# Substitutions in a minibinder against an Alistipes GP-PDE domain

The target is a GP-PDE domain-containing protein from Alistipes.

Target sequence: MEYIAFDYTTCKRIVNALPGAMVQYLNGDLAPAAVRQDGIGGIDYRFSAYSGNPGWVKEAHVNGMVTNVWTVDTVQDMMTCIAWGMDFITTNNPETLKELLTRTFVSAN

Starting binder: QRPVPPELLRGGPPAEREVDDDGNPILYPRLSVPVDAEEPSEEEREAAARAAREALRDLPDIEIEPAGTQYAYPIRYSQ

Co-folded model of the target and the binder:
Amino acid sequence: MEYIAFDYTTCKRIVNALPGAMVQYLNGDLAPAAVRQDGIGGIDYRFSAYSGNPGWVKEAHVNGMVTNVWTVDTVQDMMTCIAWGMDFITTNNPETLKELLTRTFVSAN
Amino acid sequence: QRPVPPELLRGGPPAEREVDDDGNPILYPRLSVPVDAEEPSEEEREAAARAAREALRDLPDIEIEPAGTQYAYPIRYSQ
Repeated sequence: MEYIAFDYTTCKRIVNALPGAMVQYLNGDLAPAAVRQDGIGGIDYRFSAYSGNPGWVKEAHVNGMVTNVWTVDTVQDMMTCIAWGMDFITTNNPETLKELLTRTFVSAN
Repeated sequence: QRPVPPELLRGGPPAEREVDDDGNPILYPRLSVPVDAEEPSEEEREAAARAAREALRDLPDIEIEPAGTQYAYPIRYSQ
């Protein structure tokens, strides 16, 4: 179970109160390195935050962070997230995501 | 895809609410669900929200929203 919030101060309060809880910041207005500096282990930004800030997924991973994205409902955007190396996708269409991942795995012969 | 069920929000946070009507910051609990697994039950979603409320008992000003029980699907498990 993960703790996600738009309020950045609340993310910091939860991390301090529950060491080891997976906390992810939602608002998308901070670079991953800044979020990590405050002890927050993850980000869960809207798709447009990542498309507007190329390299943020890599920056998060260099800082040992978990990445998630919302709300990604099309195959094209799912493929973009996969190419970025996203760890998790939040979607209304998990069936489509499953089929895409199955097709990509099979076609990687 | 069809509209998200009211009690089961698959997508992102529904209203991007930072605070509730009283100005209390809002926490949205999240379940991570393997894309090839069964969807979490209503009981599992409610248990997650209850567990979050219990864990944050010392932070009573944080409002915990059941509507924030969203699903995240891992995409790096068999690449």

All structures and changes in binding described here are computed predictions, not measurements.

## The helix contact and the C-terminal segment

The first variant is L56Y, in the binder's second helix, where leucine rests against target Y3, I14 and L18. Predicted affinity falls, so leucine stays. Tyrosine keeps those partners, reaches target A17 and hydrogen-bonds to the I14 backbone, but binder E16 loses its salt bridge to target R46. The larger ring may fit only at a cost elsewhere.

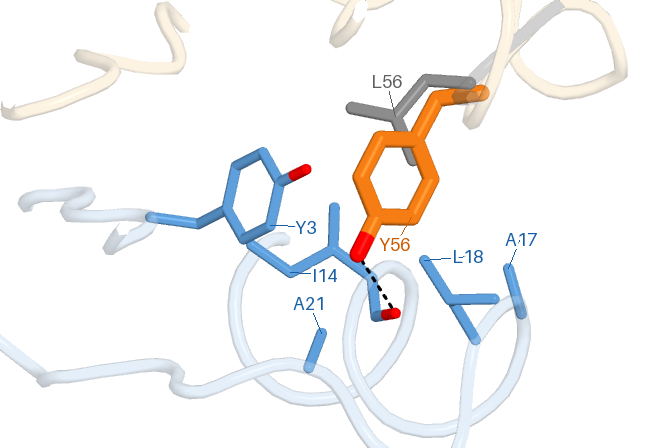
L56Y near target Y3, I14, A17 and L18, with the old side chain gray, the new one orange and target residues blue. Only one of the repeated predictions is pictured each time, with dashes for its possible hydrogen bonds; some don't hold up in repeat predictions, and the text doesn't count them.

Y73L replaces a loop tyrosine that lies against target T91, P94 and L97 and pairs with the I89 backbone. It is predicted to be neutral and is not kept. Leucine pairs with target D87 instead and meets I89, L97 and L101, suggesting that this loop can settle in more than one way.

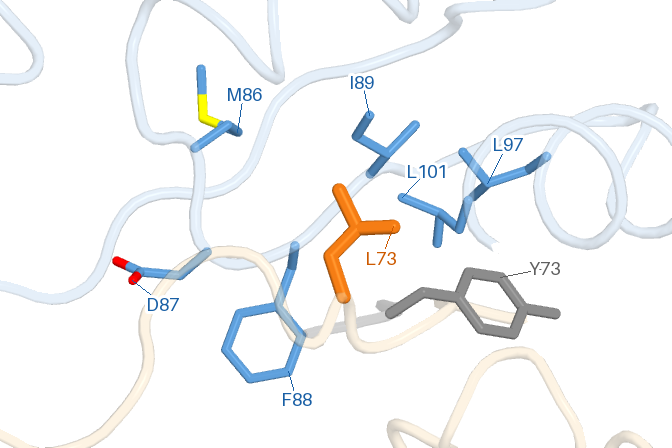
Y73L among target D87, I89, L97 and L101.

In R10T/Y71M/R76H, both arginines form salt bridges, binder R10 from the first helix to target E95 and binder R76 from a loop to target D87. The strand tyrosine only grazes target I89 to T91. Predicted affinity is essentially unchanged, and the starting design stands. Both bridges disappear, while binder M71 gains a backbone hydrogen bond to target T91 that may compensate.

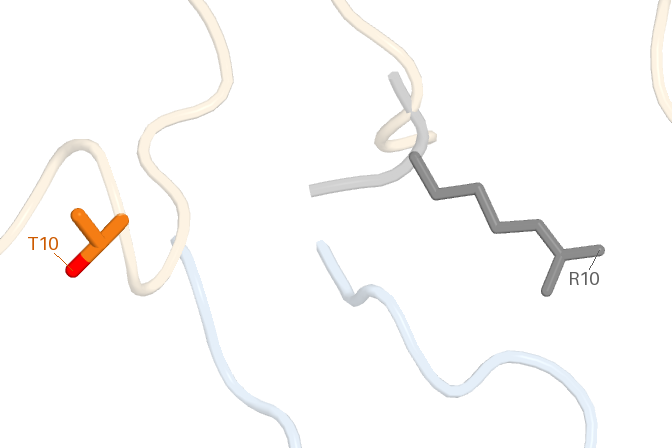
R10T, with no target residue close enough to draw.

V4L/A72S alters a loop valine with no lasting target contact and a third-strand alanine lying on target F88. The calculation is indifferent, and neither is retained. Leucine also finds no partner and serine still meets target F88, consistent with so little change.

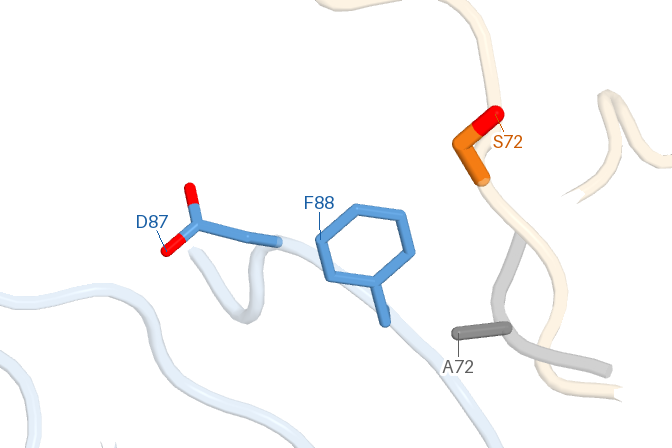
A72S beside target D87 and F88.

D61G/A72N changes that same alanine along with a loop aspartate that forms a salt bridge to target R13. The modelled interface improves, making this the best design so far. Binder N72 hydrogen-bonds to target N68 and T90, and binder Y71 pairs with the target T91 backbone. Target R13 now engages the binder's P60 backbone and I62. Either asparagine's polar reach or glycine's flexibility could be responsible.

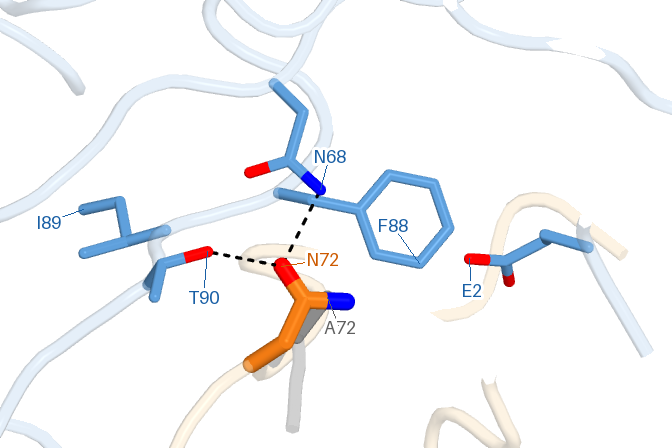
A72N near target N68, F88 and T90.

P25I/L56A/L59R acts on a loop proline touching target D7, the helix leucine on target I14 and L18, and a loop leucine against target R13. Predicted affinity falls sharply, and the variant is dropped. No reliable binding arrangement emerges, so contacts cannot be compared. Shrinking a hydrophobic side chain and placing a positive charge beside target R13 are both plausible costs.

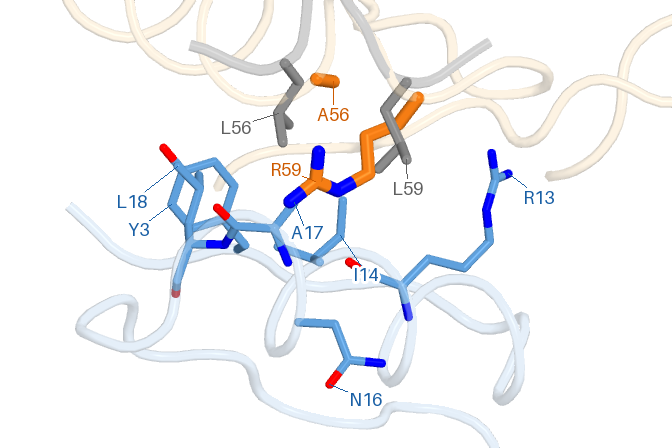
L59R and L56A overlaid on the earlier pose, near target R13, I14 and L18.

G61N/N72S revisits the glycine that skims target R13 and the asparagine bonded to target N68 and T90. The calculation disfavors the pair, so binder G61 and N72 remain. The new N61 has no steady partner, S72 rests on target F88, and the binder shifts. Serine may be too short to maintain the hydrogen bonds, though the loss of glycine could also matter.

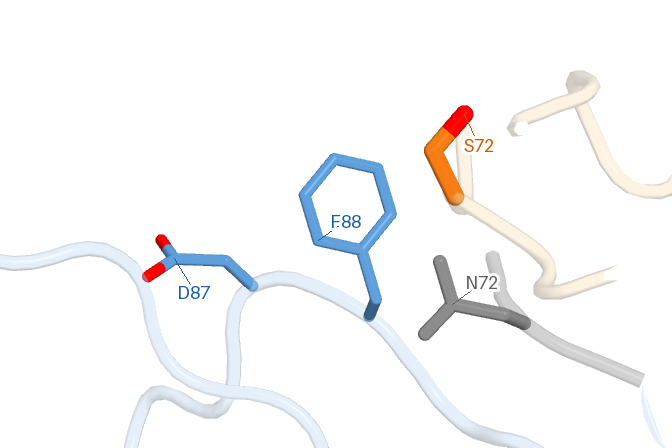
N72S next to target D87 and F88.

## The first strand and surrounding loops

P29D/I75V changes a first-strand proline on target M1 and a loop isoleucine that nestles among target I82, M86, I89 and L101 while pairing with the D87 backbone. The combination is predicted to be deleterious and is set aside. Aspartate touches target M1 and Y3, but valine holds none of isoleucine's contacts. That lost packing is a likely cost, although aspartate is also a poor strand former.

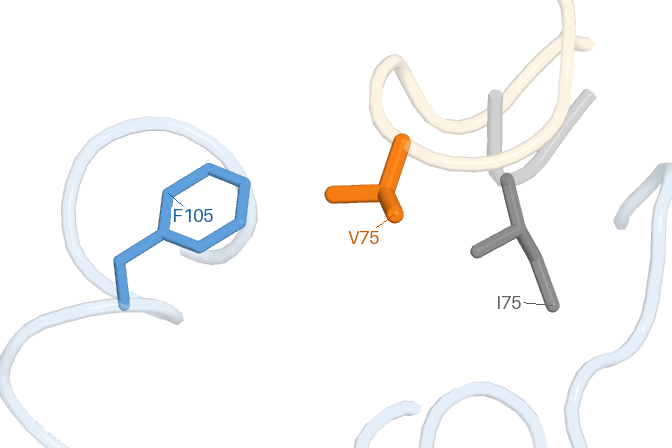
I75V with target F105.

R2H/P14R involves two loop residues, an arginine free of steady target contact and a proline that brushes target F6 and T71. The modelled interface deteriorates, and both are discarded. Neither new side chain engages the target, so local contacts do not explain the result. Farther away, binder Y71 loses its hold on target T91.

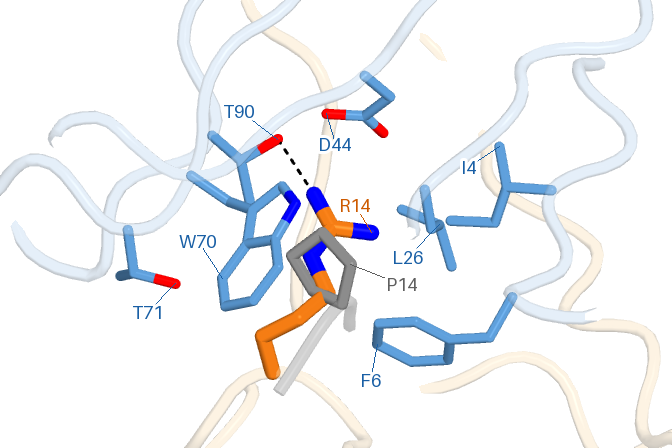
P14R in the vicinity of target F6, W70 and T71.

P14M/P74Y replaces the same proline and another loop proline, which sits on target F88. This is strongly disfavored by the calculation and goes no further. The binder can no longer be placed with confidence, perhaps because the prolines help hold their loops in shape.

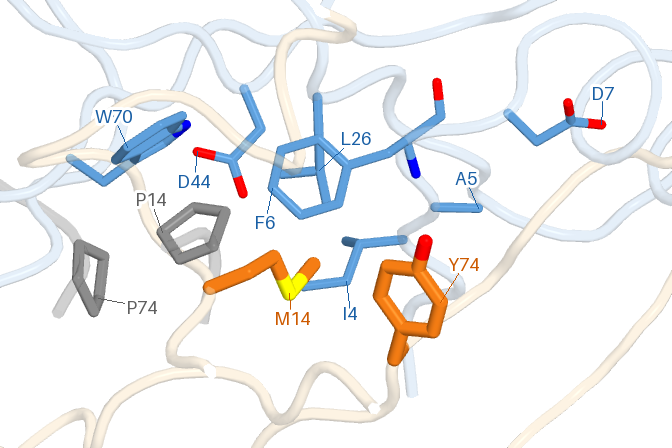
P74Y and P14M superposed on the earlier pose, with target I4, F6 and W70.

D36N/A48K/Y73H changes a loop aspartate and a helix alanine, which lightly touch target K98 and M1 respectively, plus the tyrosine against target T91, P94 and L97. Predicted affinity drops steeply, and none is adopted. There is no dependable pose to inspect. Lysine might crowd target M1, or histidine might suit the nonpolar patch poorly, but the effects cannot be separated.

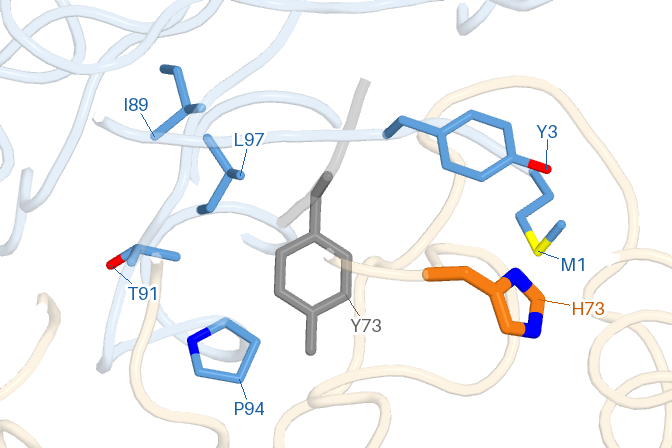
Y73H overlaid on the earlier pose, near target I89, T91, P94 and L97.

P29V changes only the first-strand proline that contacts target M1. Predicted affinity rises, and valine joins G61 and N72 in the best design so far. It touches target Y3 as well as M1. Aspartate makes those contacts too, so the advantage may lie in valine's nonpolar surface and preference for strands. Its neighbors on the binder pair with the target backbone, where regular strand geometry should help.

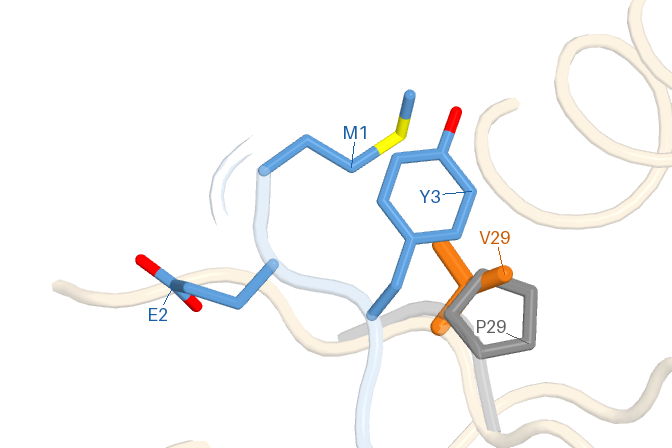
P29V alongside target M1, E2 and Y3.

P14A/V35E/Y73R alters loop positions. The valine lies against target L97, K98 and L101, while the proline now only skims target T90 and the tyrosine target D87 to I89. The set is predicted to be neutral and is left behind. Alanine and glutamate make no lasting contact, but arginine pairs with the target I89 backbone and leans on L97, possibly offsetting the lost valine packing.

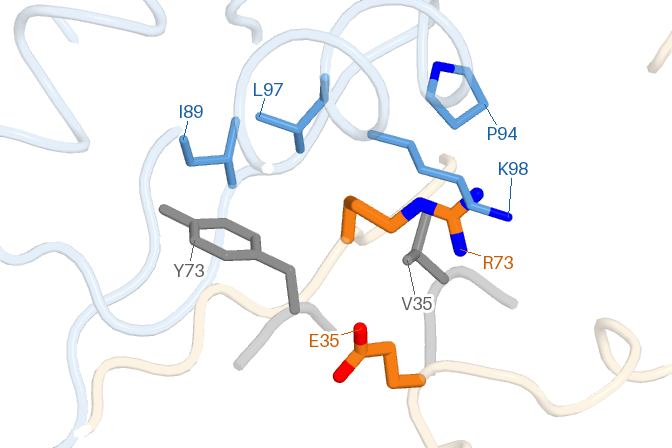
Y73R and V35E near target I89, P94, L97 and K98.

E46K/T69P changes a second-helix and a third-strand residue, neither in steady contact with the target. The modelled interface is about as good as before, and the pair is not carried forward. The replacements also stay clear of the target, which probably explains the tolerance.

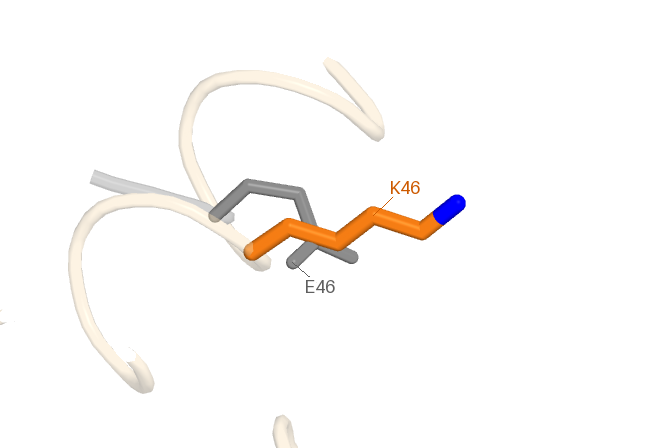
E46K, with no target residue within drawing distance.

E16Q/E18D/V35Q covers the binder's currently disengaged E16, its E18 on target F6, and the valine on target L97, K98 and L101, all in loops. Predicted affinity holds level, leaving the best design so far unchanged. Binder Q16 stays free, D18 keeps target F6, and Q35 just grazes target K98. Valine's packing again appears dispensable.

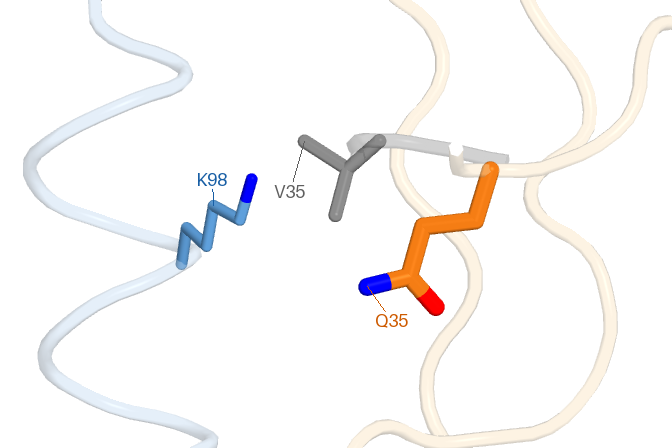
V35Q beside target K98.

## The strand pairing and its flanks

E18K/R30E/N72G changes the glutamate on target F6, the asparagine now resting on target F88, and a first-strand arginine. That arginine forms salt bridges with target E2 and D44, hydrogen-bonds to Q24 and touches I4. The calculation favors the variant, which becomes the best design so far.

The binder shifts, and its K18 reaches target D7, a suitable neighbor for a positive charge. Binder E30 keeps the backbone bond to target E2 and the I4 contact, but lies near the like-charged target D44, so its own contacts do not explain the gain. Binder G72 makes little contact and may let its strand settle differently. No single substitution can take the credit.

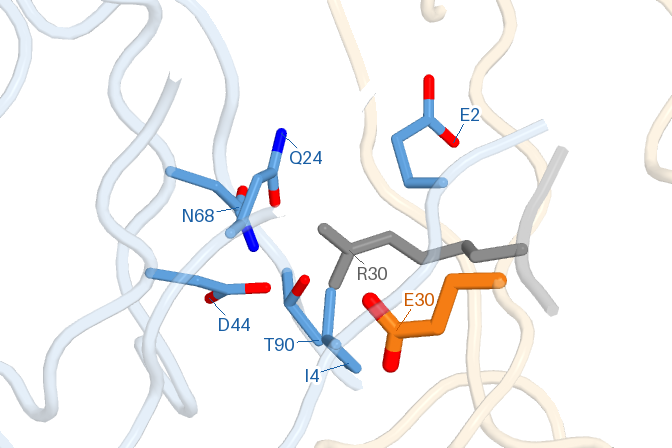
R30E among target E2, I4, Q24 and D44.

P25V/E30R/L31V restores that arginine in place of the glutamate paired with target E2, and replaces the proline on target D7 and a strand leucine on target M1. The modelled interface deteriorates markedly, and the variant is rejected. Arginine regains its salt bridges and binder V25 touches target D7 and T10, but V31 loses target M1 and the pose moves. Losing leucine's reach or proline's rigidity may outweigh the recovered charge pairs.

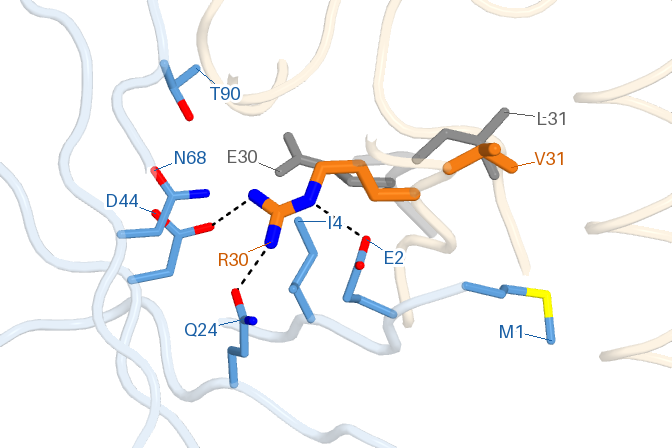
E30R and L31V near target M1, E2, Q24 and D44.

R17H/T69K/Y77H replaces a loop arginine brushing target F6, a strand threonine whose backbone now bonds to target T90, and a tail tyrosine on target F105. It is predicted to be deleterious and is not kept. Binder H17 still brushes target F6, K69 disengages, and H77 leaves target F105 as the pose shifts. The binder's G11 and G12 also lose backbone bonds to target N92 and T71, so the cost may be spread over several sites.

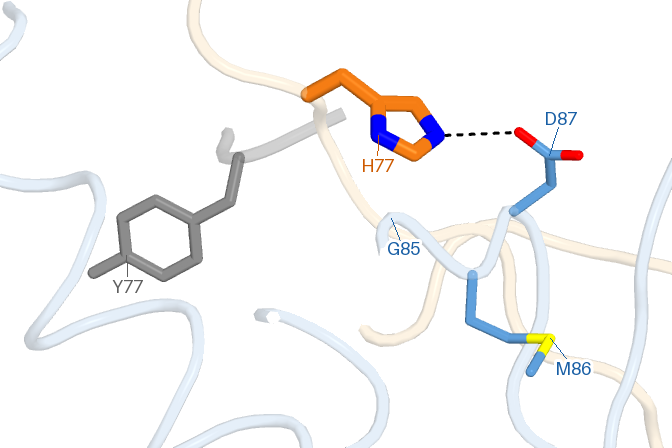
Y77H near target G85, M86 and D87.

## What the target wants from a binder

The best design overall carries E18K/P29V/R30E/D61G/A72G. Its interface is modelled with confidence, and its predicted binding is far better than that of the starting design.

Final binder: QRPVPPELLRGGPPAERKVDDDGNPILYVELSVPVDAEEPSEEEREAAARAAREALRDLPGIEIEPAGTQYGYPIRYSQ

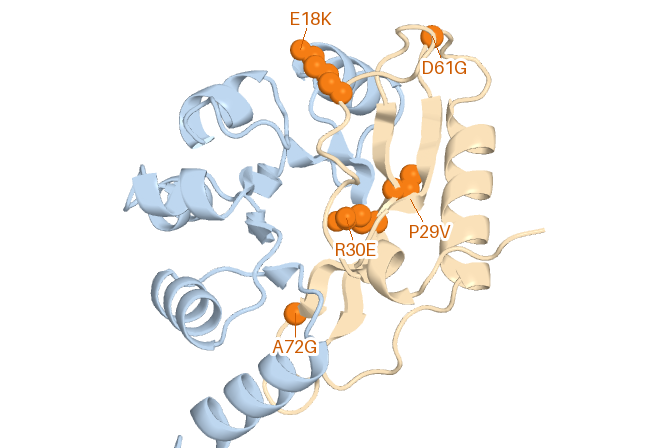
The final complex, with the target pale blue, the binder pale orange and side chains that differ from the start as orange spheres.

The predictions favor a binder that pairs backbone to backbone with the target's strands, through binder Y28 and E30 to target I4 and E2, and binder Y71 to target I89. Valine in place of proline at binder position 29 is the only gain traced to a single substitution. Around this pairing, the favored design keeps nonpolar side chains: binder L31 on target M1, binder L27 and L56 on target Y3 and I14, binder P13 on target F6 and W70, and binder Y77 on target F105.

Glycine at binder positions 61 and 72, lysine at 18 and glutamate at 30 are favored in the combinations tried. Binder position 35 tolerates polar residues, and 73 accepts leucine or, in combination, arginine.

The calculation disfavors tyrosine at binder position 56, along with the combinations that shorten binder L31, L56 or I75 or replace P25 or P74. Salt bridges are a poor guide here, since predicted affinity can rise as they disappear and fall as they return.